Side-chain changes in a minibinder designed against a bacterial glutathione peroxidase

The site on this bacterial glutathione peroxidase posed a mixed chemical problem. Aromatic and aliphatic side chains lay among charged helical residues and glutamine-bearing loops, so a binder had to cover nonpolar surface while accommodating the polar groups around it. All structures and outcomes described here were computed, and no affinity was measured.

Target sequence: MSVYDYSYQSMEGKKVSLREYAGKVLVLVNTASKCGFTPQYEGLEKLYRKYRDQGLMVVGFPCNQFYQQEPGTNEEVQSFCKLRYGVTFPLSQKIEVRGENAHPLYRYLTSHTKFQGIGDKPEHQDFGKLLQKLYGKDVNDSSIKWNFTKFLIDRSGEIAGRFEPTTTPDEMEAAVKGCL

Starting binder, 67 residues: QKHRYFSRFMRNMIEQAAEIIFEKLTGRNDPDEEIEEILEGMDNDEMVDFLVLLMKIMEMIEEEEEQ

The predicted pose of the binder on its target:
Amino acid sequence: MSVYDYSYQSMEGKKVSLREYAGKVLVLVNTASKCGFTPQYEGLEKLYRKYRDQGLMVVGFPCNQFYQQEPGTNEEVQSFCKLRYGVTFPLSQKIEVRGENAHPLYRYLTSHTKFQGIGDKPEHQDFGKLLQKLYGKDVNDSSIKWNFTKFLIDRSGEIAGRFEPTTTPDEMEAAVKGCL
Amino acid sequence: QKHRYFSRFMRNMIEQAAEIIFEKLTGRNDPDEEIEEILEGMDNDEMVDFLVLLMKIMEMIEEEEEQ
Repeated sequence: MSVYDYSYQSMEGKKVSLREYAGKVLVLVNTASKCGFTPQYEGLEKLYRKYRDQGLMVVGFPCNQFYQQEPGTNEEVQSFCKLRYGVTFPLSQKIEVRGENAHPLYRYLTSHTKFQGIGDKPEHQDFGKLLQKLYGKDVNDSSIKWNFTKFLIDRSGEIAGRFEPTTTPDEMEAAVKGCL
Repeated sequence: QKHRYFSRFMRNMIEQAAEIIFEKLTGRNDPDEEIEEILEGMDNDEMVDFLVLLMKIMEMIEEEEEQ
């Protein structure tokens, strides 16, 4: 079982199998347009443009589960991402990434990875306190904790890494290159 | 020792949450300058608690909209 057994609905309403990306390196990321991490769209687009001709694909999964930070319709979300951040990589229709109704792809991704923590940088300590207050004893379980959690998938469809929101696209570039 | 970017990060998250709530309640998208004044009197733990409160308010608003 791999990510190639899963599919998503594109913004146009077309079912897209991840098997269509076989042989490519994938970055899969849950997104929001009204989040403190939303400027990461710029870094994700830069990464995509830099490496797409070498086989990188980035797919964004808009999600409103993290306190209404993606409230708009699918059309409004796509318009925002394109106009504000110049996003050219594909986006799915909005999904859930945690809980009883989580999209099957995200059930797979979280069941095969662990929460990586947010690191010890001083600028992220308040975010860590926020997560602790929101999740309590479950803060270190494998569930998605916030917007802009990134998964790196190698060319064979195997999960090569999980990167929490505090790891920027620039900071994951070496891992992406290592899979190319 | 506290890092200045650290407090600014939390301020940005609070301002975005407050902006979402403001827009939902009023239909407007211009932020209220009073948020900045409220934050001036808070330490980091108070700002985290305030953000949690704003997030719970957003959940309550969304639950009413889904009915």

The binder faced the site mainly through helices 1 and 3. Each trial mutated the parent, the best design up to that point, and was compared with it. Residues belong to the binder unless assigned to the target.

Trial 1. M10F replaced a helix 1 methionine that lay against target Asp126. The variant ranked lower and was set aside. No reliable pose was obtained for Phe10, so the contacts could not explain the result.

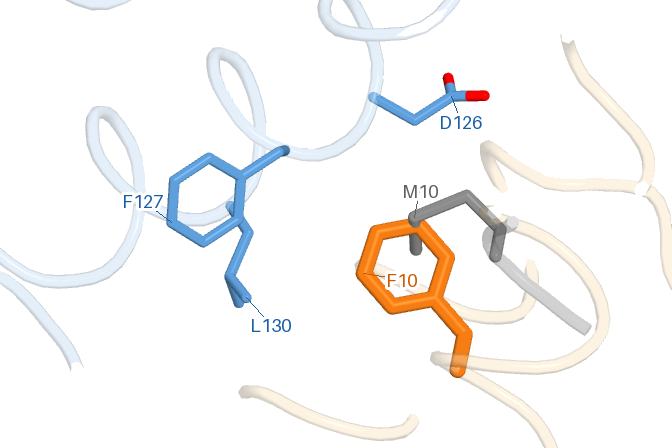
M10F near target Asp126, Phe127 and Leu130, with the old side chain gray, the new one orange and target residues blue. In every panel, a dashed line is a polar contact in that particular model; the text counts only contacts that most of the models share.

Trial 2. A17Q/N44S changed Ala17 in helix 1, which had no stable target contact, and Asn44 in helix 3, which rested on target Asp126. A predicted gain made this the parent. Gln17 hydrogen-bonded to the target's Gln69 and Tyr67 backbone, Ser44 to target Asp126, and Lys24 to target Gln68. The added polar pairing probably helped, although neither mutation was tested alone.

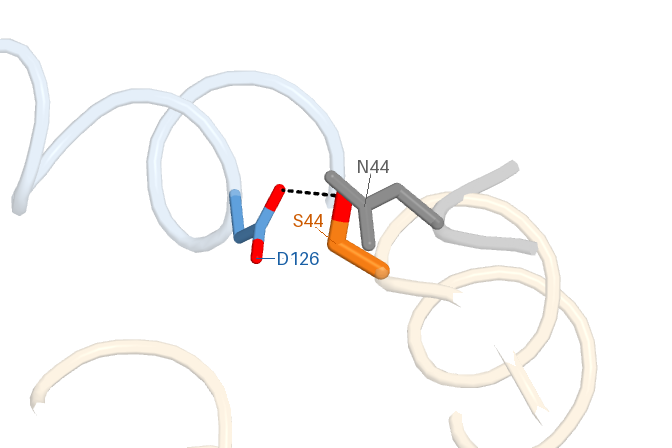
N44S beside target Asp126.

Trial 3. E62V removed a helix 3 glutamate that packed against target Gln68 and hydrogen-bonded to it. The mutation was computed to be favorable and was kept. Val62 retained the packing, while both its predecessor's hydrogen bond and that of Lys24 to target Gln68 disappeared. A compact nonpolar group may have suited this spot better than a carboxylate, which is costly to desolvate.

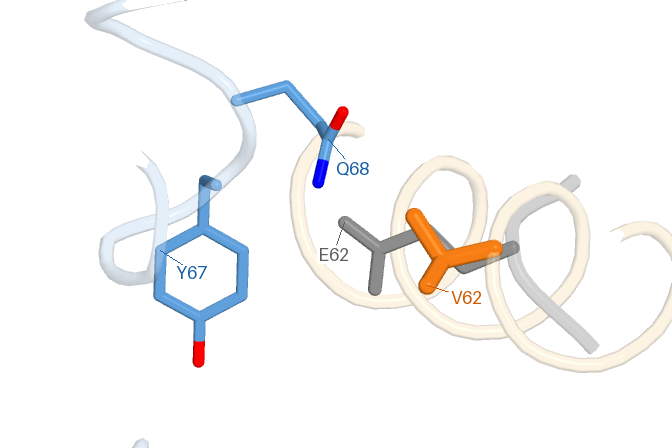
E62V with target Tyr67 and Gln68.

Trial 4. M13I/I20Q altered two helix 1 residues: Met13, which contacted target Trp146, and Ile20, which contacted target Lys34, Gln68 and Gln69. The predicted loss was large, and the parent stood. Ile13 only grazed target Gly36 and Gln69. Gln20 kept target Lys34 and bonded to the target's Gln68 backbone, and Ser44 gained a bond to target Lys129, but Gln17 lost its bond to target Gln69, and Met58 and Glu59 lost contacts with target Tyr67. The new hydrogen bonds apparently could not offset these losses.

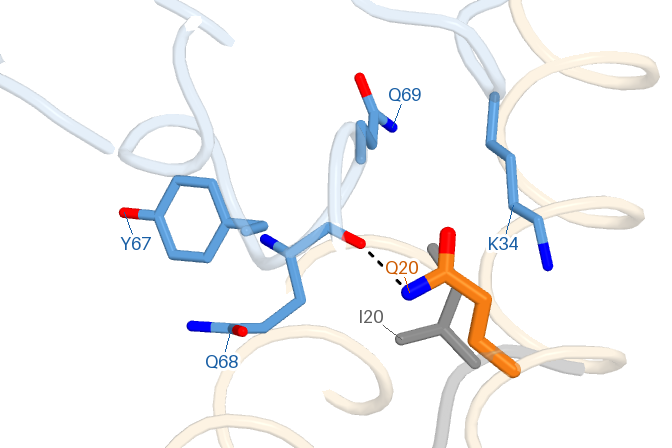
I20Q among target Lys34, Tyr67, Gln68 and Gln69.

Trial 5. M55L exchanged a helix 3 methionine that touched target Tyr67, Leu130, Leu134 and Trp146. The ranking was essentially unchanged, and the mutation was not adopted. Leu55 reached only target Tyr67 and Leu134, while Phe9 lost target Phe127 and Glu59 lost a hydrogen bond to target Tyr67. The contacts did not explain why this cost so little.

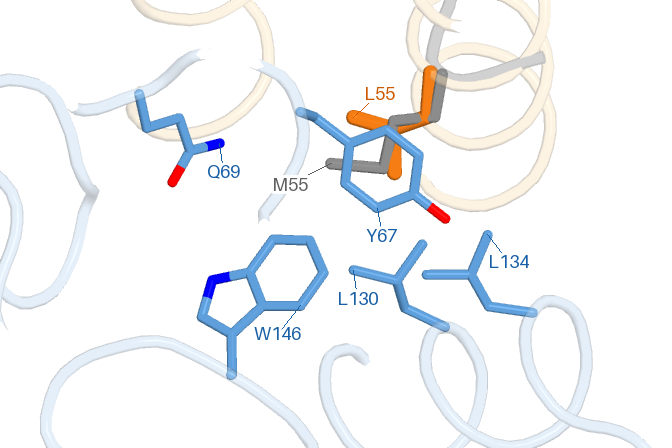
M55L with target Tyr67, Leu130, Leu134 and Trp146.

Trial 6. Q16M/I20L/L51M changed three interface residues. Gln16 had touched target Cys35 and bonded to the target's Gly36 backbone, Ile20 had met target Lys34, Gln68 and Gln69, and Leu51 had covered target Leu130. The modelled interaction got stronger, and all three were carried forward. Met16 lay against target Lys34 and Cys35, Leu20 against target Lys34 and Gln69, and Met51 against target Leu130. Met10 also reached target Leu130, and Ser44 bonded to target Lys129. Better nonpolar fit was a plausible cause, but no single mutation could be credited.

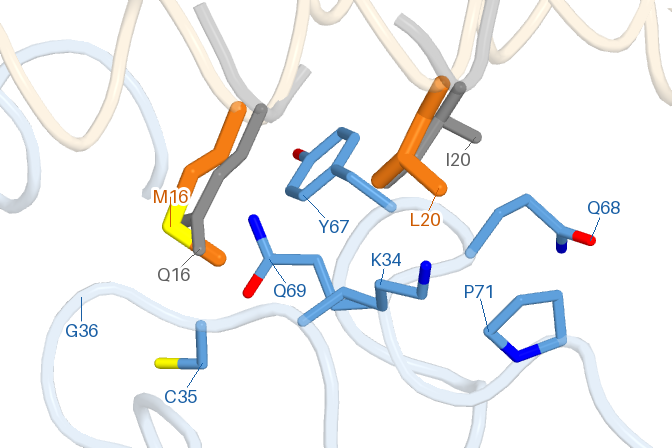
Q16M and I20L near target Lys34, Cys35, Gly36, Gln68 and Gln69.

Trial 7. E59F put an aromatic ring in place of a helix 3 glutamate that lay against target Tyr67. The variant ranked far lower and was dropped. Phe59 made no lasting target contact. The ring probably could not occupy the glutamate's place beside the tyrosine, leaving nonpolar surface without a partner.

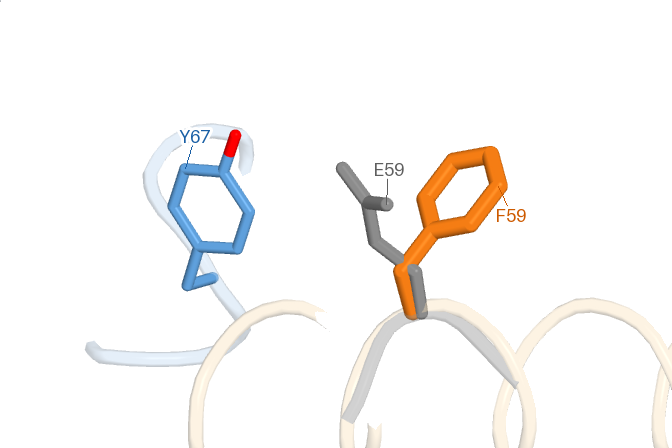
E59F near target Tyr67.

Trial 8. S7H changed a serine in the N-terminal loop that had no consistent target contact. The outcome was computed to be neutral, so the parent remained. His7 hydrogen-bonded to target Asp126, and Phe9 added contact with target Gly36. A bond from a loop at the rim may have done little more than replace one to water.

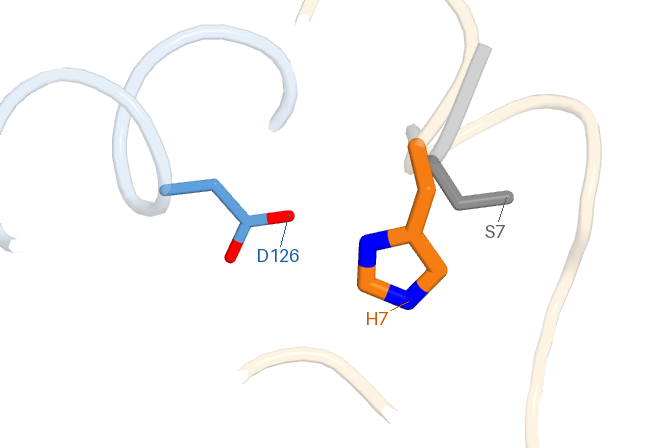
S7H beside target Asp126.

Trial 9. F6N replaced a phenylalanine in the same loop that rested on target Pro122. The variant ranked about level with the parent and was not kept. Asn6 had no persistent contact, suggesting that the ring's peripheral packing had contributed little.

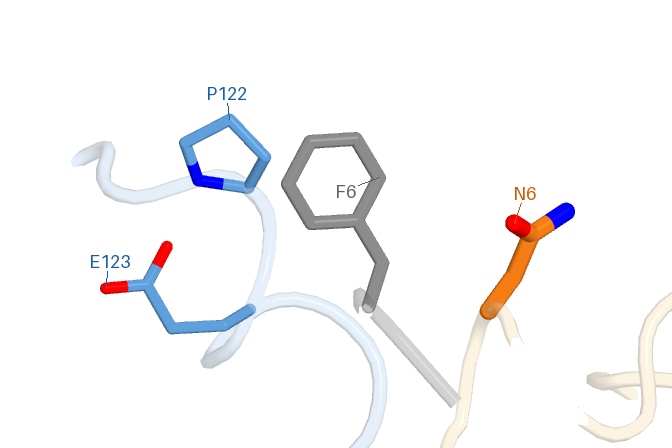
F6N near target Pro122 and Glu123.

Trial 10. Q17E/L20M altered Gln17, which bonded to the target's Gln69 and Tyr67 backbone, and Leu20, which contacted target Lys34 and Gln69. A large predicted loss left the parent in place. Glu17 merely brushed its former partners, Met20 kept only target Lys34, and Lys24 lost contact with target Gln68. Glutamate lacks glutamine's hydrogen-bond donor, which could explain the broken bonds, although Met20 may have shared responsibility.

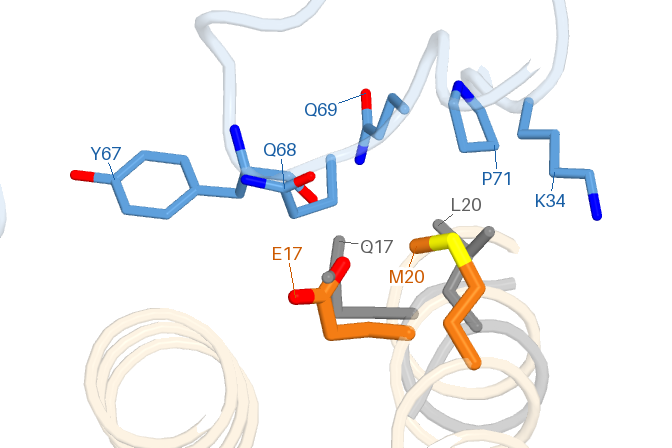
Q17E/L20M with target Lys34, Tyr67, Gln68 and Gln69.

Trial 11. D49E lengthened a helix 3 aspartate that formed a salt bridge with target Lys133. The modelled interaction was about as strong as before, and Asp49 was retained. Glu49 scarcely reached the lysine, and Ser44 lost its bond to target Lys129. Neither polar link appeared essential.

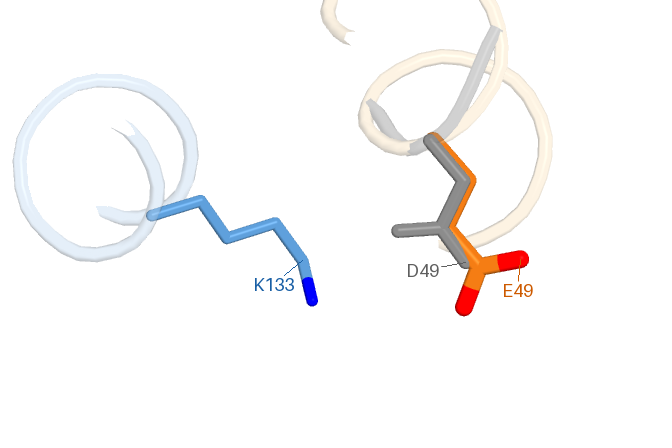
D49E beside target Lys133.

Trial 12. F9N/L20Q introduced amides in helix 1, where Phe9 had packed against target Phe37 and Phe127, and Leu20 against target Lys34 and Gln69. The pair was computed to be strongly unfavorable and was discarded. Asn9 held no stable contact. Gln20 again kept target Lys34 and bonded to the target's Gln68 backbone, while Gln17 lost both hydrogen bonds and Lys24 lost target Gln68. Lost aromatic packing and a disturbed Gln17 could each have contributed.

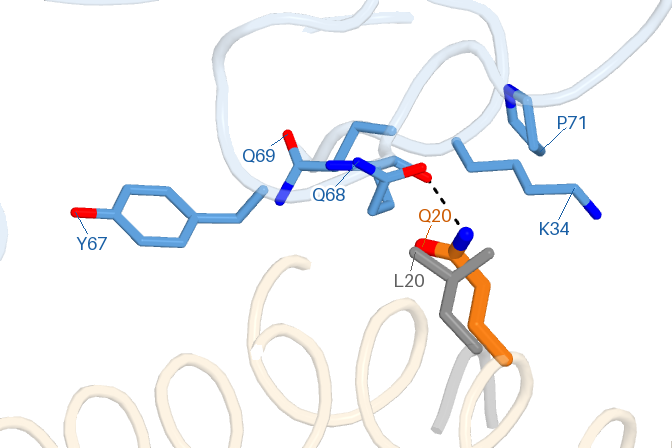
L20Q among target Lys34, Tyr67, Gln68 and Gln69.

Trial 13. V48N/V52A replaced two helix 3 valines. Val48 had contacted target Asp126, Lys129, Leu130 and Lys133, and Val52 had contacted target Lys133. The modelled interaction got much weaker, so both valines stayed. Asn48 bonded to the target's Leu130 backbone but packed only against target Lys133, and Ala52 made just glancing contacts. Together, the valines had probably supplied nonpolar cover for this target helix, including the hydrocarbon stems of its lysines.

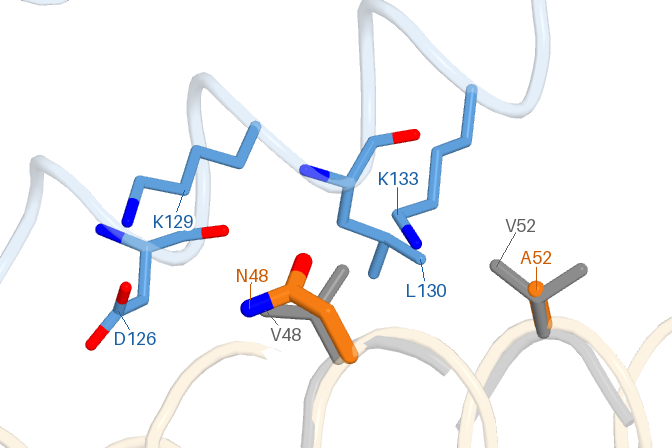
V48N/V52A facing target Asp126, Lys129, Leu130 and Lys133.

Trial 14. S44G removed the hydroxyl-bearing side chain that bonded to target Asp126 and Lys129. There was no appreciable predicted change, and the parent was kept. Gly44 hardly touched target Asp126, and Asp45 came close to that like-charged residue. The serine's bonds therefore seemed dispensable in this parent.

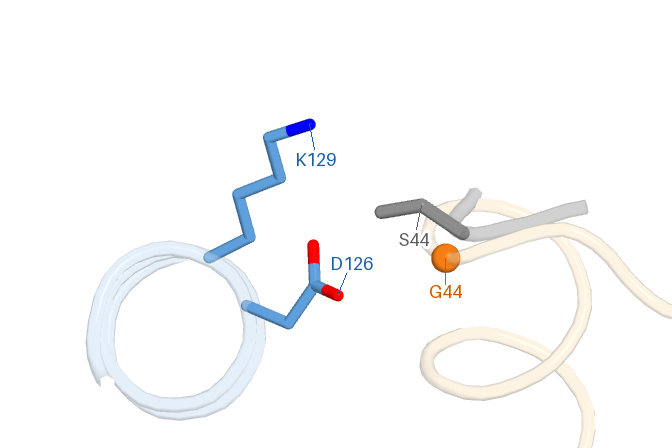
S44G near target Asp126 and Lys129.

Trial 15. M55L was applied to a parent that now carried Q16M/I20L/L51M, with Met55 still touching target Tyr67, Leu130, Leu134 and Trp146. The variant ranked higher and became the parent. Unlike in trial 5, Leu55 kept all four contacts, and Phe9 gained target Gly36. The altered surroundings, perhaps Met51 one helical turn away, may have allowed the less flexible leucine to fit fully.

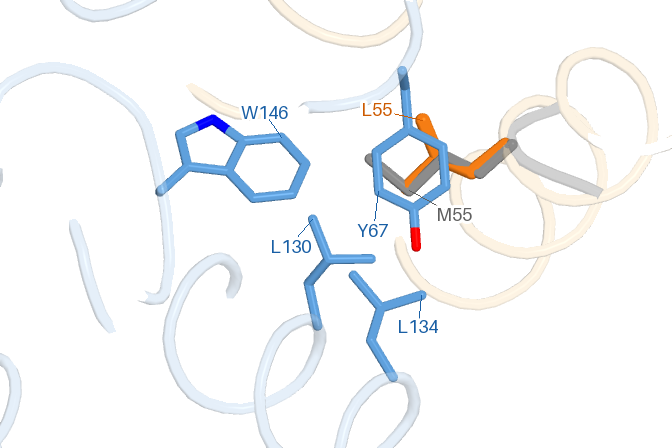
M55L with target Tyr67, Leu130, Leu134 and Trp146.

Trial 16. F9T/M13L/P31V changed Phe9, which met target Gly36, Phe37, His124 and Phe127; Met13, which met target Phe127 and Trp146; and Pro31, a loop residue without stable target contact. The result was a large predicted loss, and none was adopted. Thr9 kept only target Phe37, and Leu55 lost target Leu130. Leu13 preserved both contacts and added target Phe37, while Val31 remained unengaged. Removing the ring was the likeliest cause, consistent with trial 12, though it was never isolated.

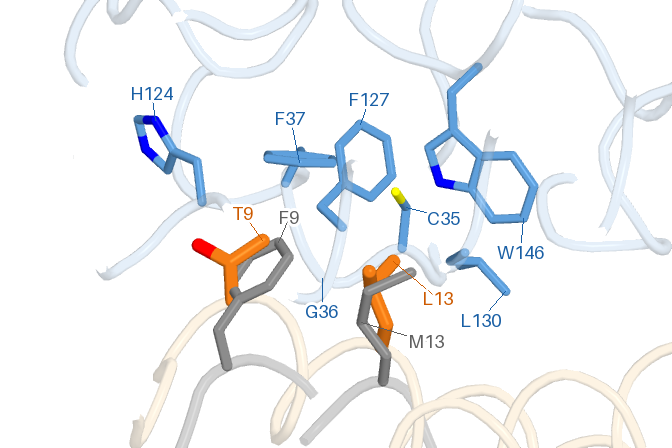
F9T and M13L near target Gly36, Phe37, His124, Phe127 and Trp146.

Trial 17. N12P/D45N/M58I altered Asn12, which grazed target Gly36; Asp45, which formed a salt bridge with target Lys129; and Met58, which contacted target Tyr67 and Gln68. The combination was computed to be unfavorable and was not kept. Pro12 had no steady contact, Asn45 hydrogen-bonded to the lysine, and Ile58 kept both partners. Phe9, Met10 and Lys24 lost target Gly36, Leu130 and Gln68, respectively. Since all three lay in helix 1, proline may have distorted that helix, though the lost charge pair could also have mattered.

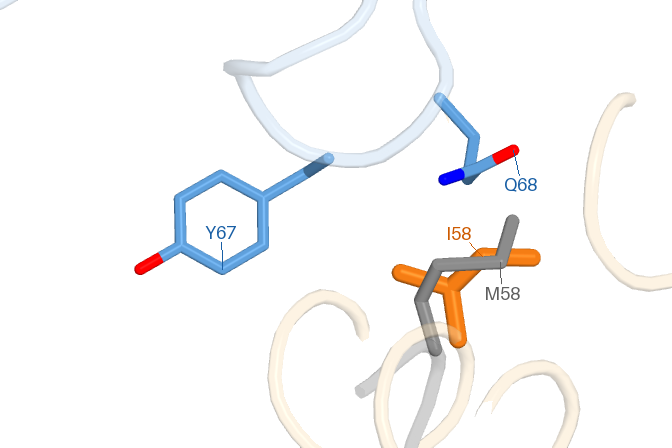
M58I beside target Tyr67 and Gln68.

The best design came from trial 15 and carried Q16M/A17Q/I20L/N44S/L51M/M55L/E62V. It ranked far higher than the starting binder, and its interface was predicted with confidence.

Final binder: QKHRYFSRFMRNMIEMQAELIFEKLTGRNDPDEEIEEILEGMDSDEMVDFMVLLLKIMEMIVEEEEQ

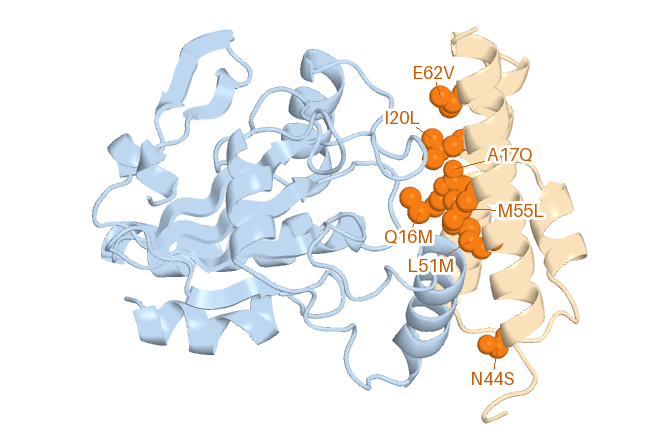
The final complex, with the target pale blue, the binder pale orange and side chains that differ from the start shown as orange spheres.

The predictions favored a largely nonpolar binding face. In helix 1, this meant an aromatic ring at position 9 against target Phe37 and Phe127, methionine at 10 and 13, and Met16 and Leu20 beside target Lys34. In helix 3, it meant valines at 48 and 52 along the target helix bearing Leu130 and Lys133, Met51 over target Leu130, and a compact Val62 against target Gln68. Leucine at 55, facing target Tyr67, Leu130, Leu134 and Trp146, was preferred only after other interface positions had changed.

The best-supported polar feature was a neutral amide at position 17, paired with the target's Tyr67 backbone and Gln69. Polar contacts from positions 7, 44 and 49 had little predicted effect when changed alone. The predictions disfavored phenylalanine at 10 or 59, as well as combinations that placed small or polar residues at 9, 48 or 52, glutamine at 20, glutamate at 17, or proline within helix 1.